# Mutations in a nanobody designed against a HEAT repeat domain-containing protein

The target is a HEAT repeat domain-containing protein from Actinomycetes, possibly a single domain of it.

Target sequence: MERLANLAAPLAAPGLGEVLCSIIERDISGLNTEDLVEILGDIGASEAAGSIFRMLQRRIAFDKPAYWLAQKSILALSEFGTEEADEYLRDMTRSDWPDPVRWHAAVALCVEDDLGFDEDRMLGHS

Starting nanobody, numbered sequentially like the target: QVQLQESGGGLVQAGGSLRLSCAASGRTGTIRASGWFRKAPGKEREFVAAIKLLSGKIYYADSVKGRFAFSRDNAKNTVYLQMNSLKPEDTAVYYCVARSSGGGPIRGENHFSYWGQGTQVTVSS

In silico complex, binder last:
Amino acid sequence: MERLANLAAPLAAPGLGEVLCSIIERDISGLNTEDLVEILGDIGASEAAGSIFRMLQRRIAFDKPAYWLAQKSILALSEFGTEEADEYLRDMTRSDWPDPVRWHAAVALCVEDDLGFDEDRMLGHS
Amino acid sequence: QVQLQESGGGLVQAGGSLRLSCAASGRTGTIRASGWFRKAPGKEREFVAAIKLLSGKIYYADSVKGRFAFSRDNAKNTVYLQMNSLKPEDTAVYYCVARSSGGGPIRGENHFSYWGQGTQVTVSS
């Protein structure tokens, strides 16, 4: 499905972001969700912010220890540059989330120092 | 994806004032920090001032603190540097800078991906 989305991206078809949002929300088996999220960021499909956030909530327990899906989700949300996307990023800095995710979200918002986050502590490096 | 255009540079006598402007265009909603660096002949490029746009926190180099004032107009996607009590050592090319996401010290030039073309400020004694 991500390859189908790649084929559709050069066409700049209206509604591509809506199609990819539907795919992400349905948890369709066999798709590389990291690639789909990356495409959503690249095309500026800011309507996907909620879909990405909900998808990440469902999958975060399986994203450890590297949290690659979270990192790409954070990058996409940051690339949207909207108030809604930034609200999701701020939520991801809260203690409900794993420390590495909190670190990456805070860095994406450029508030890691304001929150008192230490990179080594948040990423588990010592 | 982001373009920066400086204006407001020029020649001024010591003790005078100038106001620099930097207008951003493109995907401006992705900008997280904006600021100014300067390059004087024979010197390394140096940090002048920056703002973290989401927190509003402003940072100044010690050499300009109390003389320069950073401000912004979000509706125009423009930041300003009011430079008062100018000294000959303030003579430099001033560069507007911006970054989207990513970590790193706000004072480090390597942490800014977008750079304007620069505007010359010359302070005569």

All structures and binding effects described here are model predictions, not experimental findings.

## T30I/S55V

The T30I/S55V variant probably binds the target far better than the starting nanobody. In CDR1, I30 rests against target E79, as the threonine did. In CDR2, S55 gives up a hydrogen bond to target D114, and the valine that replaces it packs against target V111, a pairing that plausibly helps by burying nonpolar surface.

Elsewhere, the backbone of binder G103 gains a hydrogen bond to target E112, while binder R32 loses its hydrogen bonds to target S78. Because the mutations arrive together, neither can be credited alone. Both are carried forward in what is now the current lead.

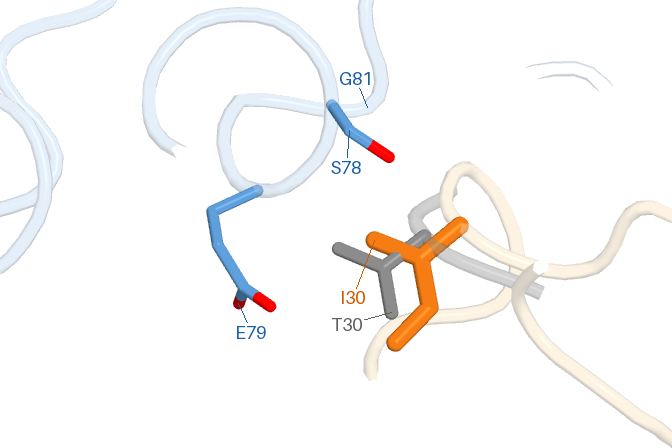
The T30I site beside target S78, E79 and G81, with the old side chain in gray, the new one in orange and the target's residues in blue. Only one of the repeated predictions is pictured each time, with dashes for its possible hydrogen bonds; only those that persist from model to model count as bonds in the text.

## R107Y

The R107Y variant's predicted affinity for the target is higher than that of the current lead. Neither arginine nor tyrosine at this CDR3 position makes a lasting contact with the target. Binder R32 recovers a hydrogen bond to target S78, and binder S101 no longer packs against target A108. The mutation may act indirectly, through the shape of the loop, but the contacts do not establish a cause. R107Y joins T30I and S55V in the current lead.

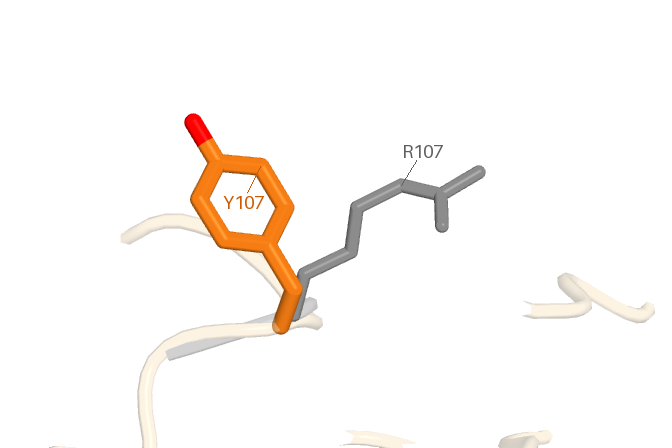
The R107Y site, with no target residue near enough to be drawn.

## K52N/G104S

For the K52N/G104S variant, predicted affinity falls sharply relative to the current lead. K52, in CDR2, lies against target C110 and forms a salt bridge with target D114. The shorter, neutral asparagine hydrogen-bonds to the C110 backbone but cannot supply the charge pairing. In CDR3, G104 only grazes target E112, whereas S104 hydrogen-bonds to both E112 and D113 of the target. The backbone bond from binder G103 to E112 disappears.

The new hydrogen bonds apparently do not make up for what is lost, although the cost cannot be divided between the two mutations. Neither is kept.

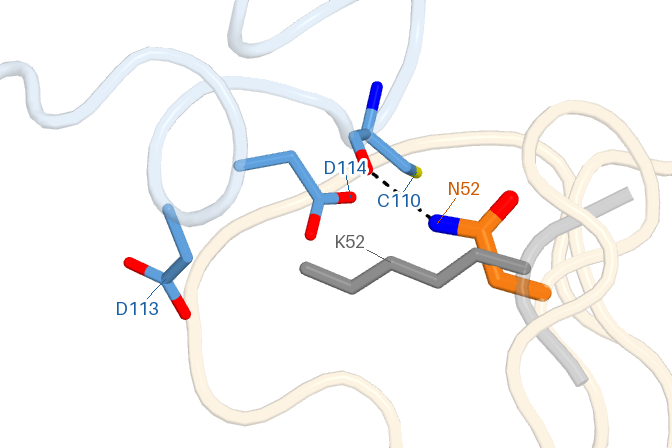
The K52N site with target C110, D113 and D114.

## S101G/G103S

According to the prediction, S101G/G103S makes the binder worse at holding the target. Both positions lie in CDR3. S101 lightly touches target V107, A108 and C110, and glycine retains only the first two of these contacts. S103 brushes target V107 and E112 without making the backbone hydrogen bond that G103 makes to E112. Binder K52 also comes away from target C110.

Moving a glycine along the loop changes where the backbone can bend, which may explain the looser fit. The current lead is unchanged.

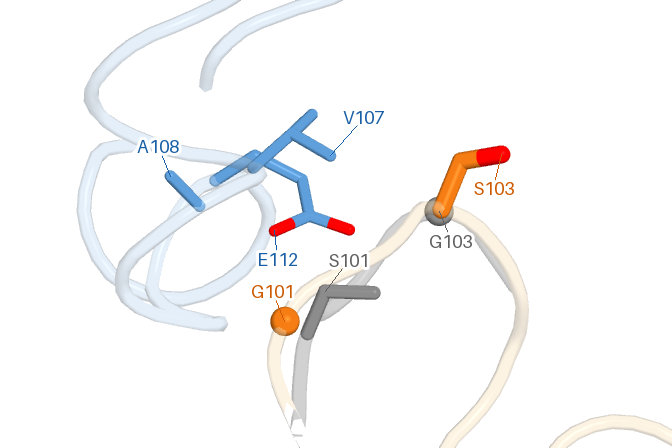
The S101G and G103S sites with target V107, A108 and E112.

## R99K

R99K in the binder is predicted to weaken binding to the target greatly. At the start of CDR3, R99 makes only glancing contact with target C110. Lysine packs against that cysteine, and binder S101 settles onto target A108, but binder K52 loses its own contact with C110 and binder G103 loses its bond to target E112.

Since the positive charge is preserved, the difference presumably lies in shape or hydrogen bonding. Arginine's flat guanidinium group may support the surrounding loops in a way that lysine's amine cannot. R99 is retained.

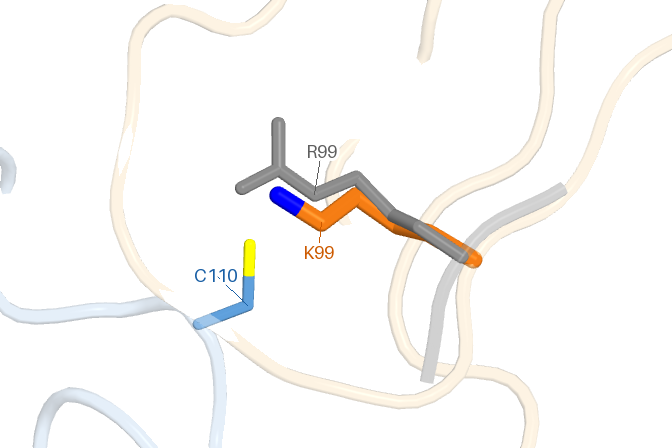
The R99K site beside target C110.

## G104L

Modelled engagement of the target by the G104L variant wanes markedly. Leucine, like the glycine it replaces in CDR3, only skims target E112, and no other contact changes, so the contacts do not explain the result. Glycine can adopt backbone angles that are costly for other residues, and the loop may need that freedom here. The mutation is not carried forward.

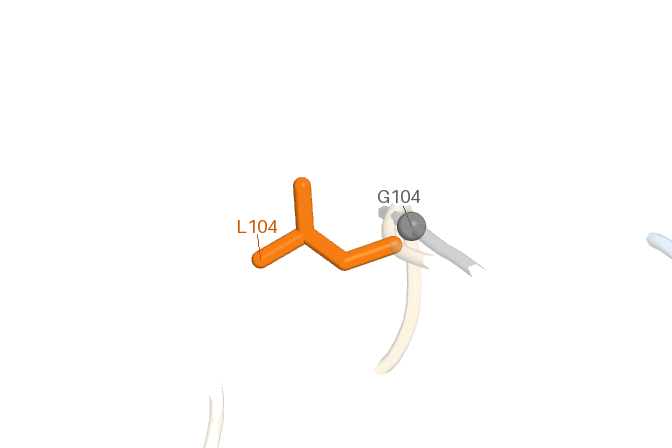
The G104L site, with no target residue close enough to appear.

## G103S

The G103S variant probably binds the target far worse than the current lead. Serine packs against target V107, but the backbone hydrogen bond to target E112 is gone. Binder S101 gains packing on target A108, while binder K52 loses its contact with target C110.

This design isolates G103S and suggests that even a small side chain disturbs the conformation that presents the backbone to E112. The predicted penalty is larger than for S101G/G103S, so a glycine at 101 may partly relieve it. G103 stays.

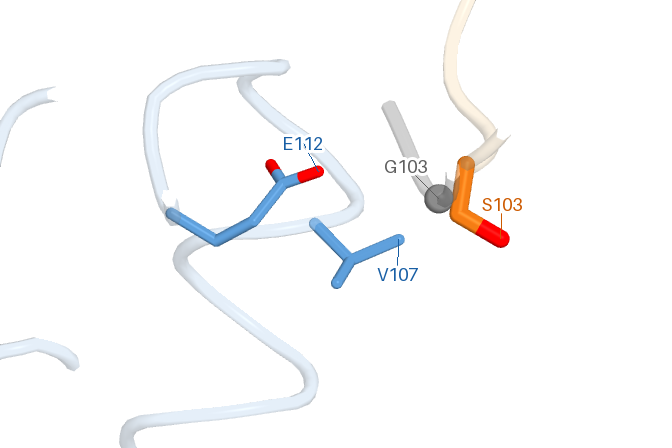
The G103S site with target V107 and E112.

## G103S/G104S

The G103S/G104S variant's computed affinity for the target appears much lower than the current lead's. S103 again lacks the backbone bond to target E112, only brushing that residue and target V107, and S104 loses the faint contact that glycine has with E112. Binder S101 packs on target A108, but binder K52 leaves target C110 and binder R27, in CDR1, loses its salt bridge to target E79.

G103S alone already carries a large predicted penalty, and a second serine does not rescue it. Both glycines are retained.

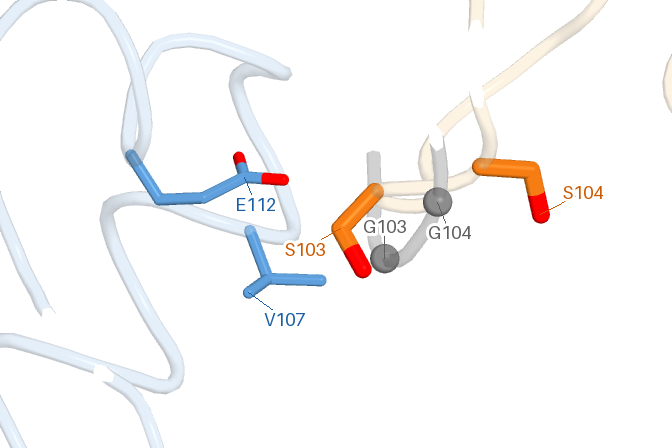
The G103S and G104S sites with target V107 and E112.

## G103S/I106V

For the G103S/I106V variant, predicted affinity drops steeply relative to the current lead. S103 trades the backbone bond to target E112 for packing against target V107, as it does in the single mutant. Neither isoleucine nor valine at binder position 106, further along CDR3, touches the target consistently. Binder S101 again gains contact with target A108, and binder R32 loses its hydrogen bond to target S78.

G103S could account for the result by itself, so little can be concluded about I106V. Neither is adopted.

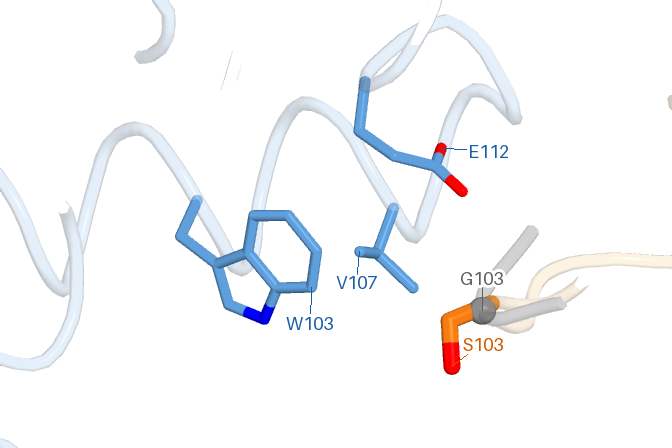
The binder's G103S site with target W103, V107 and E112.

## G104S/S113A

According to the prediction, G104S/S113A leaves the binder less able to hold the target. S104 grazes target E112 much as glycine does, without the hydrogen bonds it forms in K52N/G104S. Binder position 113, near the end of CDR3, has no stable target contact as either serine or alanine.

The contacts offer no explanation. A preference for glycine at 104 would fit this design and G104L alike, though S113A may also contribute. The current lead stands.

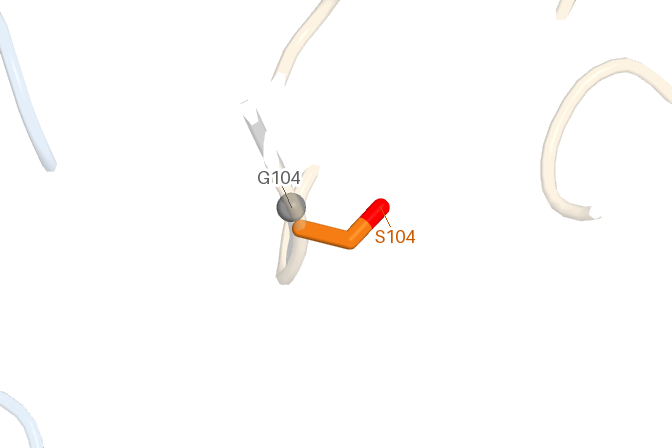
The G104S site, with no target residue within drawing range.

## S101G

S101G in the binder is expected to weaken binding to the target. Glycine keeps the light contacts with target V107 and A108 but not the one with target C110. Binder K52 also loses its packing on C110, and the bond between binder G103 and target E112 is lost although G103 itself is unchanged.

The serine may therefore matter less for its own contacts than for steadying the glycine-rich stretch that follows it. S101 is kept.

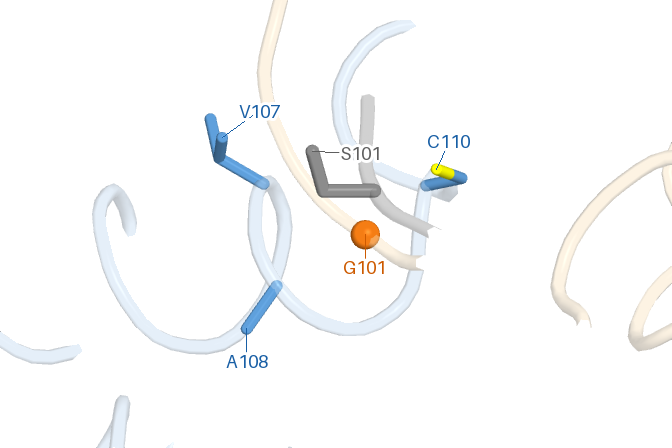
The S101G site with target V107, A108 and C110.

## Y59R

Predicted engagement of the target by the Y59R variant declines steeply. In the current lead, Y59 of CDR2 hydrogen-bonds to target D114. Arginine might seem a natural partner for an aspartate, but the variant yields no reliable bound structure, so its contacts are unknown.

One possibility is that the rigid ring places its hydroxyl more precisely than a flexible arginine can place its charge. Another is that a further cation is unwelcome where binder K52 already pairs with D114. Y59 remains.

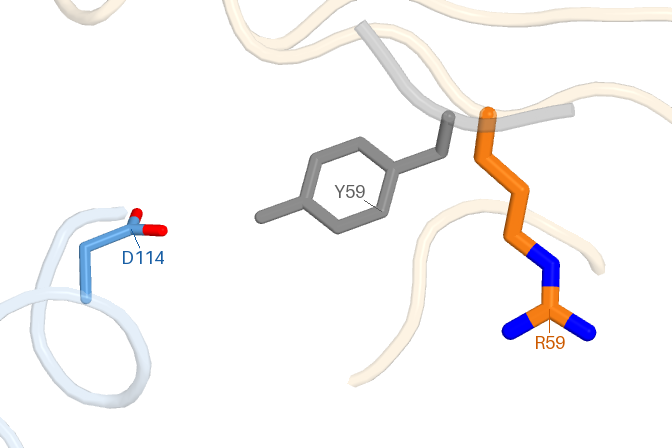
The Y59R site beside target D114.

## G29R/S100D

The G29R/S100D variant is likely to bind the target much less well than the current lead. In CDR1, G29 only just reaches target G81, whereas R29 hydrogen-bonds to the backbone of target F80. In CDR3, S100 lightly touches target S78 and A108, and aspartate keeps only the A108 contact.

Binder R32 gains a bond to the S78 backbone, and binder K57 gains a salt bridge to target D114. However, binder R27 loses both its backbone hydrogen bond and its salt bridge to target E79, and R32 no longer packs on target L109. The new arginine may rearrange CDR1, or the aspartate may suit this acidic surface poorly; the design cannot separate the two. Neither mutation is kept.

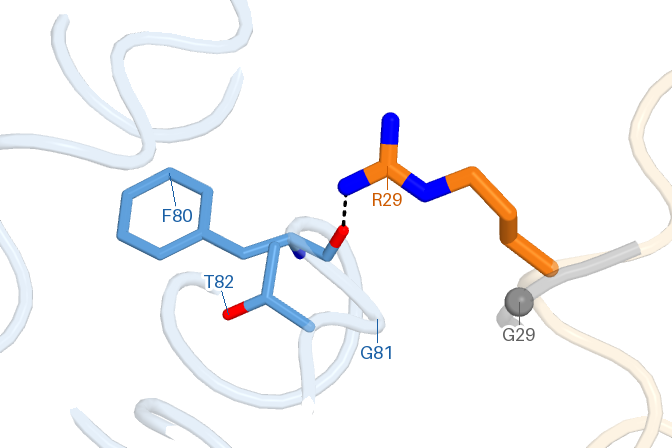
The G29R site with target F80, G81 and T82.

## R32F/S100T

The R32F/S100T variant's predicted affinity for the target is far below the current lead's. R32, in CDR1, forms a salt bridge with target D86, hydrogen-bonds to target S78 and the A108 backbone, and lies against target L109 and C110. Phenylalanine could offer packing but none of these polar interactions. S100T adds a methyl group where serine just touches S78 and A108.

The variant cannot be placed on the target with confidence. Removing the arginine is the more obvious explanation, but it is not tested alone. Both mutations are set aside.

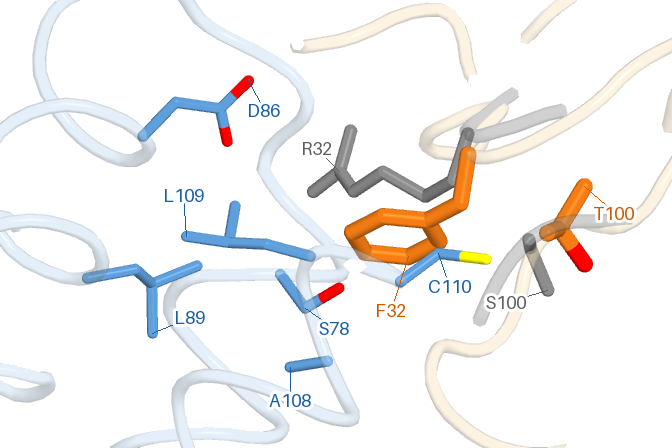
R32F and S100T laid onto the current lead's pose, with target S78, D86, L89, A108, L109 and C110.

## G102L/G104Y

For the G102L/G104Y variant, computed affinity falls well below that of the current lead. The backbone of G102 hydrogen-bonds to the backbone of target V107, and G104 sits at the edge of target E112. With leucine and tyrosine in these CDR3 positions, no dependable binding pose emerges.

Two bulky side chains could obstruct the close approach that backbone bonding requires, or change the loop's shape. G104L already suggests that bulk is poorly tolerated at 104, so the effect of G102L remains uncertain. The glycines are retained.

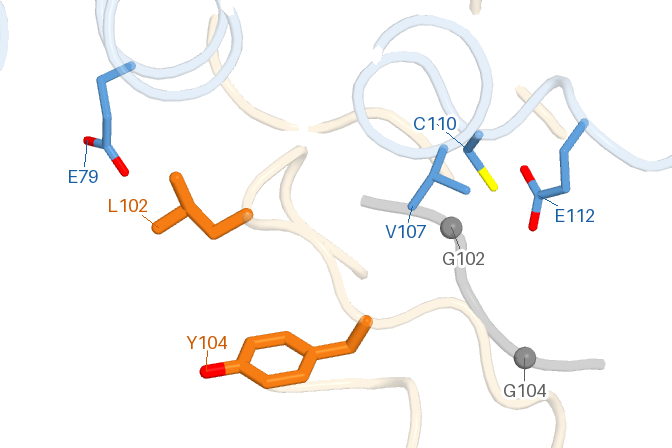
G102L and G104Y laid onto the current lead's pose, with target E79, V107, C110 and E112.

## R27H/R32N

According to the prediction, R27H/R32N makes the binder far worse at holding the target. These two CDR1 arginines form the salt bridges to target E79 and D86, respectively. R27 also bonds to the E79 backbone, while R32 reaches target S78, A108, L109 and C110.

The variant has no convincing bound structure. Histidine is mostly uncharged at neutral pH, asparagine is neutral, and both are shorter than arginine, so lost charge and reach are a plausible cause. Their separate effects are unresolved, and neither is adopted.

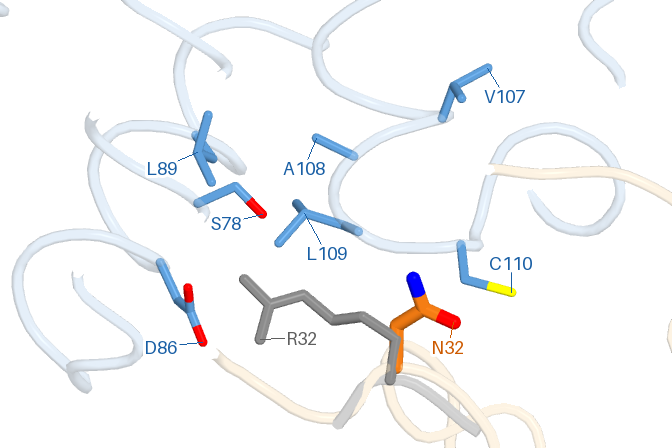
R32N laid onto the current lead's pose, with target S78, D86, L89, V107, A108, L109 and C110.

## T30I/S55V/R107Y and what the target favors

The best design overall carries T30I, S55V and R107Y. It is predicted to bind far better than the starting nanobody, with moderate confidence in the modelled interface.

Final sequence: QVQLQESGGGLVQAGGSLRLSCAASGRTGIIRASGWFRKAPGKEREFVAAIKLLVGKIYYADSVKGRFAFSRDNAKNTVYLQMNSLKPEDTAVYYCVARSSGGGPIYGENHFSYWGQGTQVTVSS

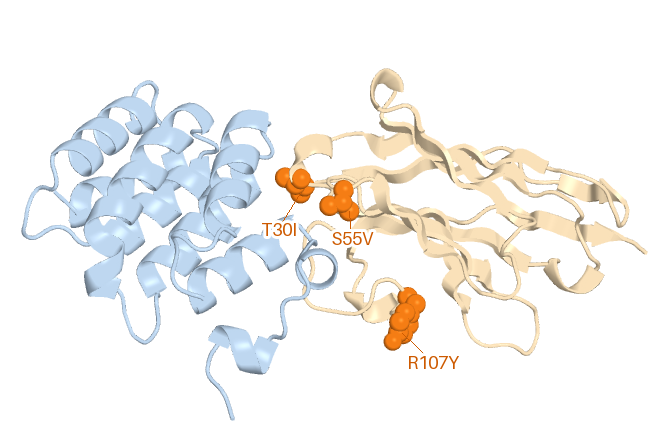
The final complex, with the target in pale blue, the binder in pale orange and the side chains that differ from the start as orange spheres.

The predictions favor a binder that meets the target's acidic residues with long, positively charged side chains: R27 at target E79, R32 at target D86 and K52 at target D114. Each was replaced only alongside another mutation, so their individual importance is inferred. Binder Y59 also bonds to D114, and there tyrosine is preferred to arginine. The target's nonpolar L109 and V111 are met by binder L54 and V55, with valine favored in combination with I30.

In CDR3, the predictions favor glycines at 102 to 104, where the backbones of G102 and G103 bond to target V107 and E112. They also favor R99, S101 and Y107 in the binder, which have little or no direct contact with the target and may help shape the loop.

The changes to avoid, on this modelled evidence, are adding side chains to the glycine stretch, removing the charges that face E79, D86 and D114, and assuming that a conservative mutation such as R99K is harmless. New contacts are of little predicted value when they come at the expense of the bonds to target E79 or E112.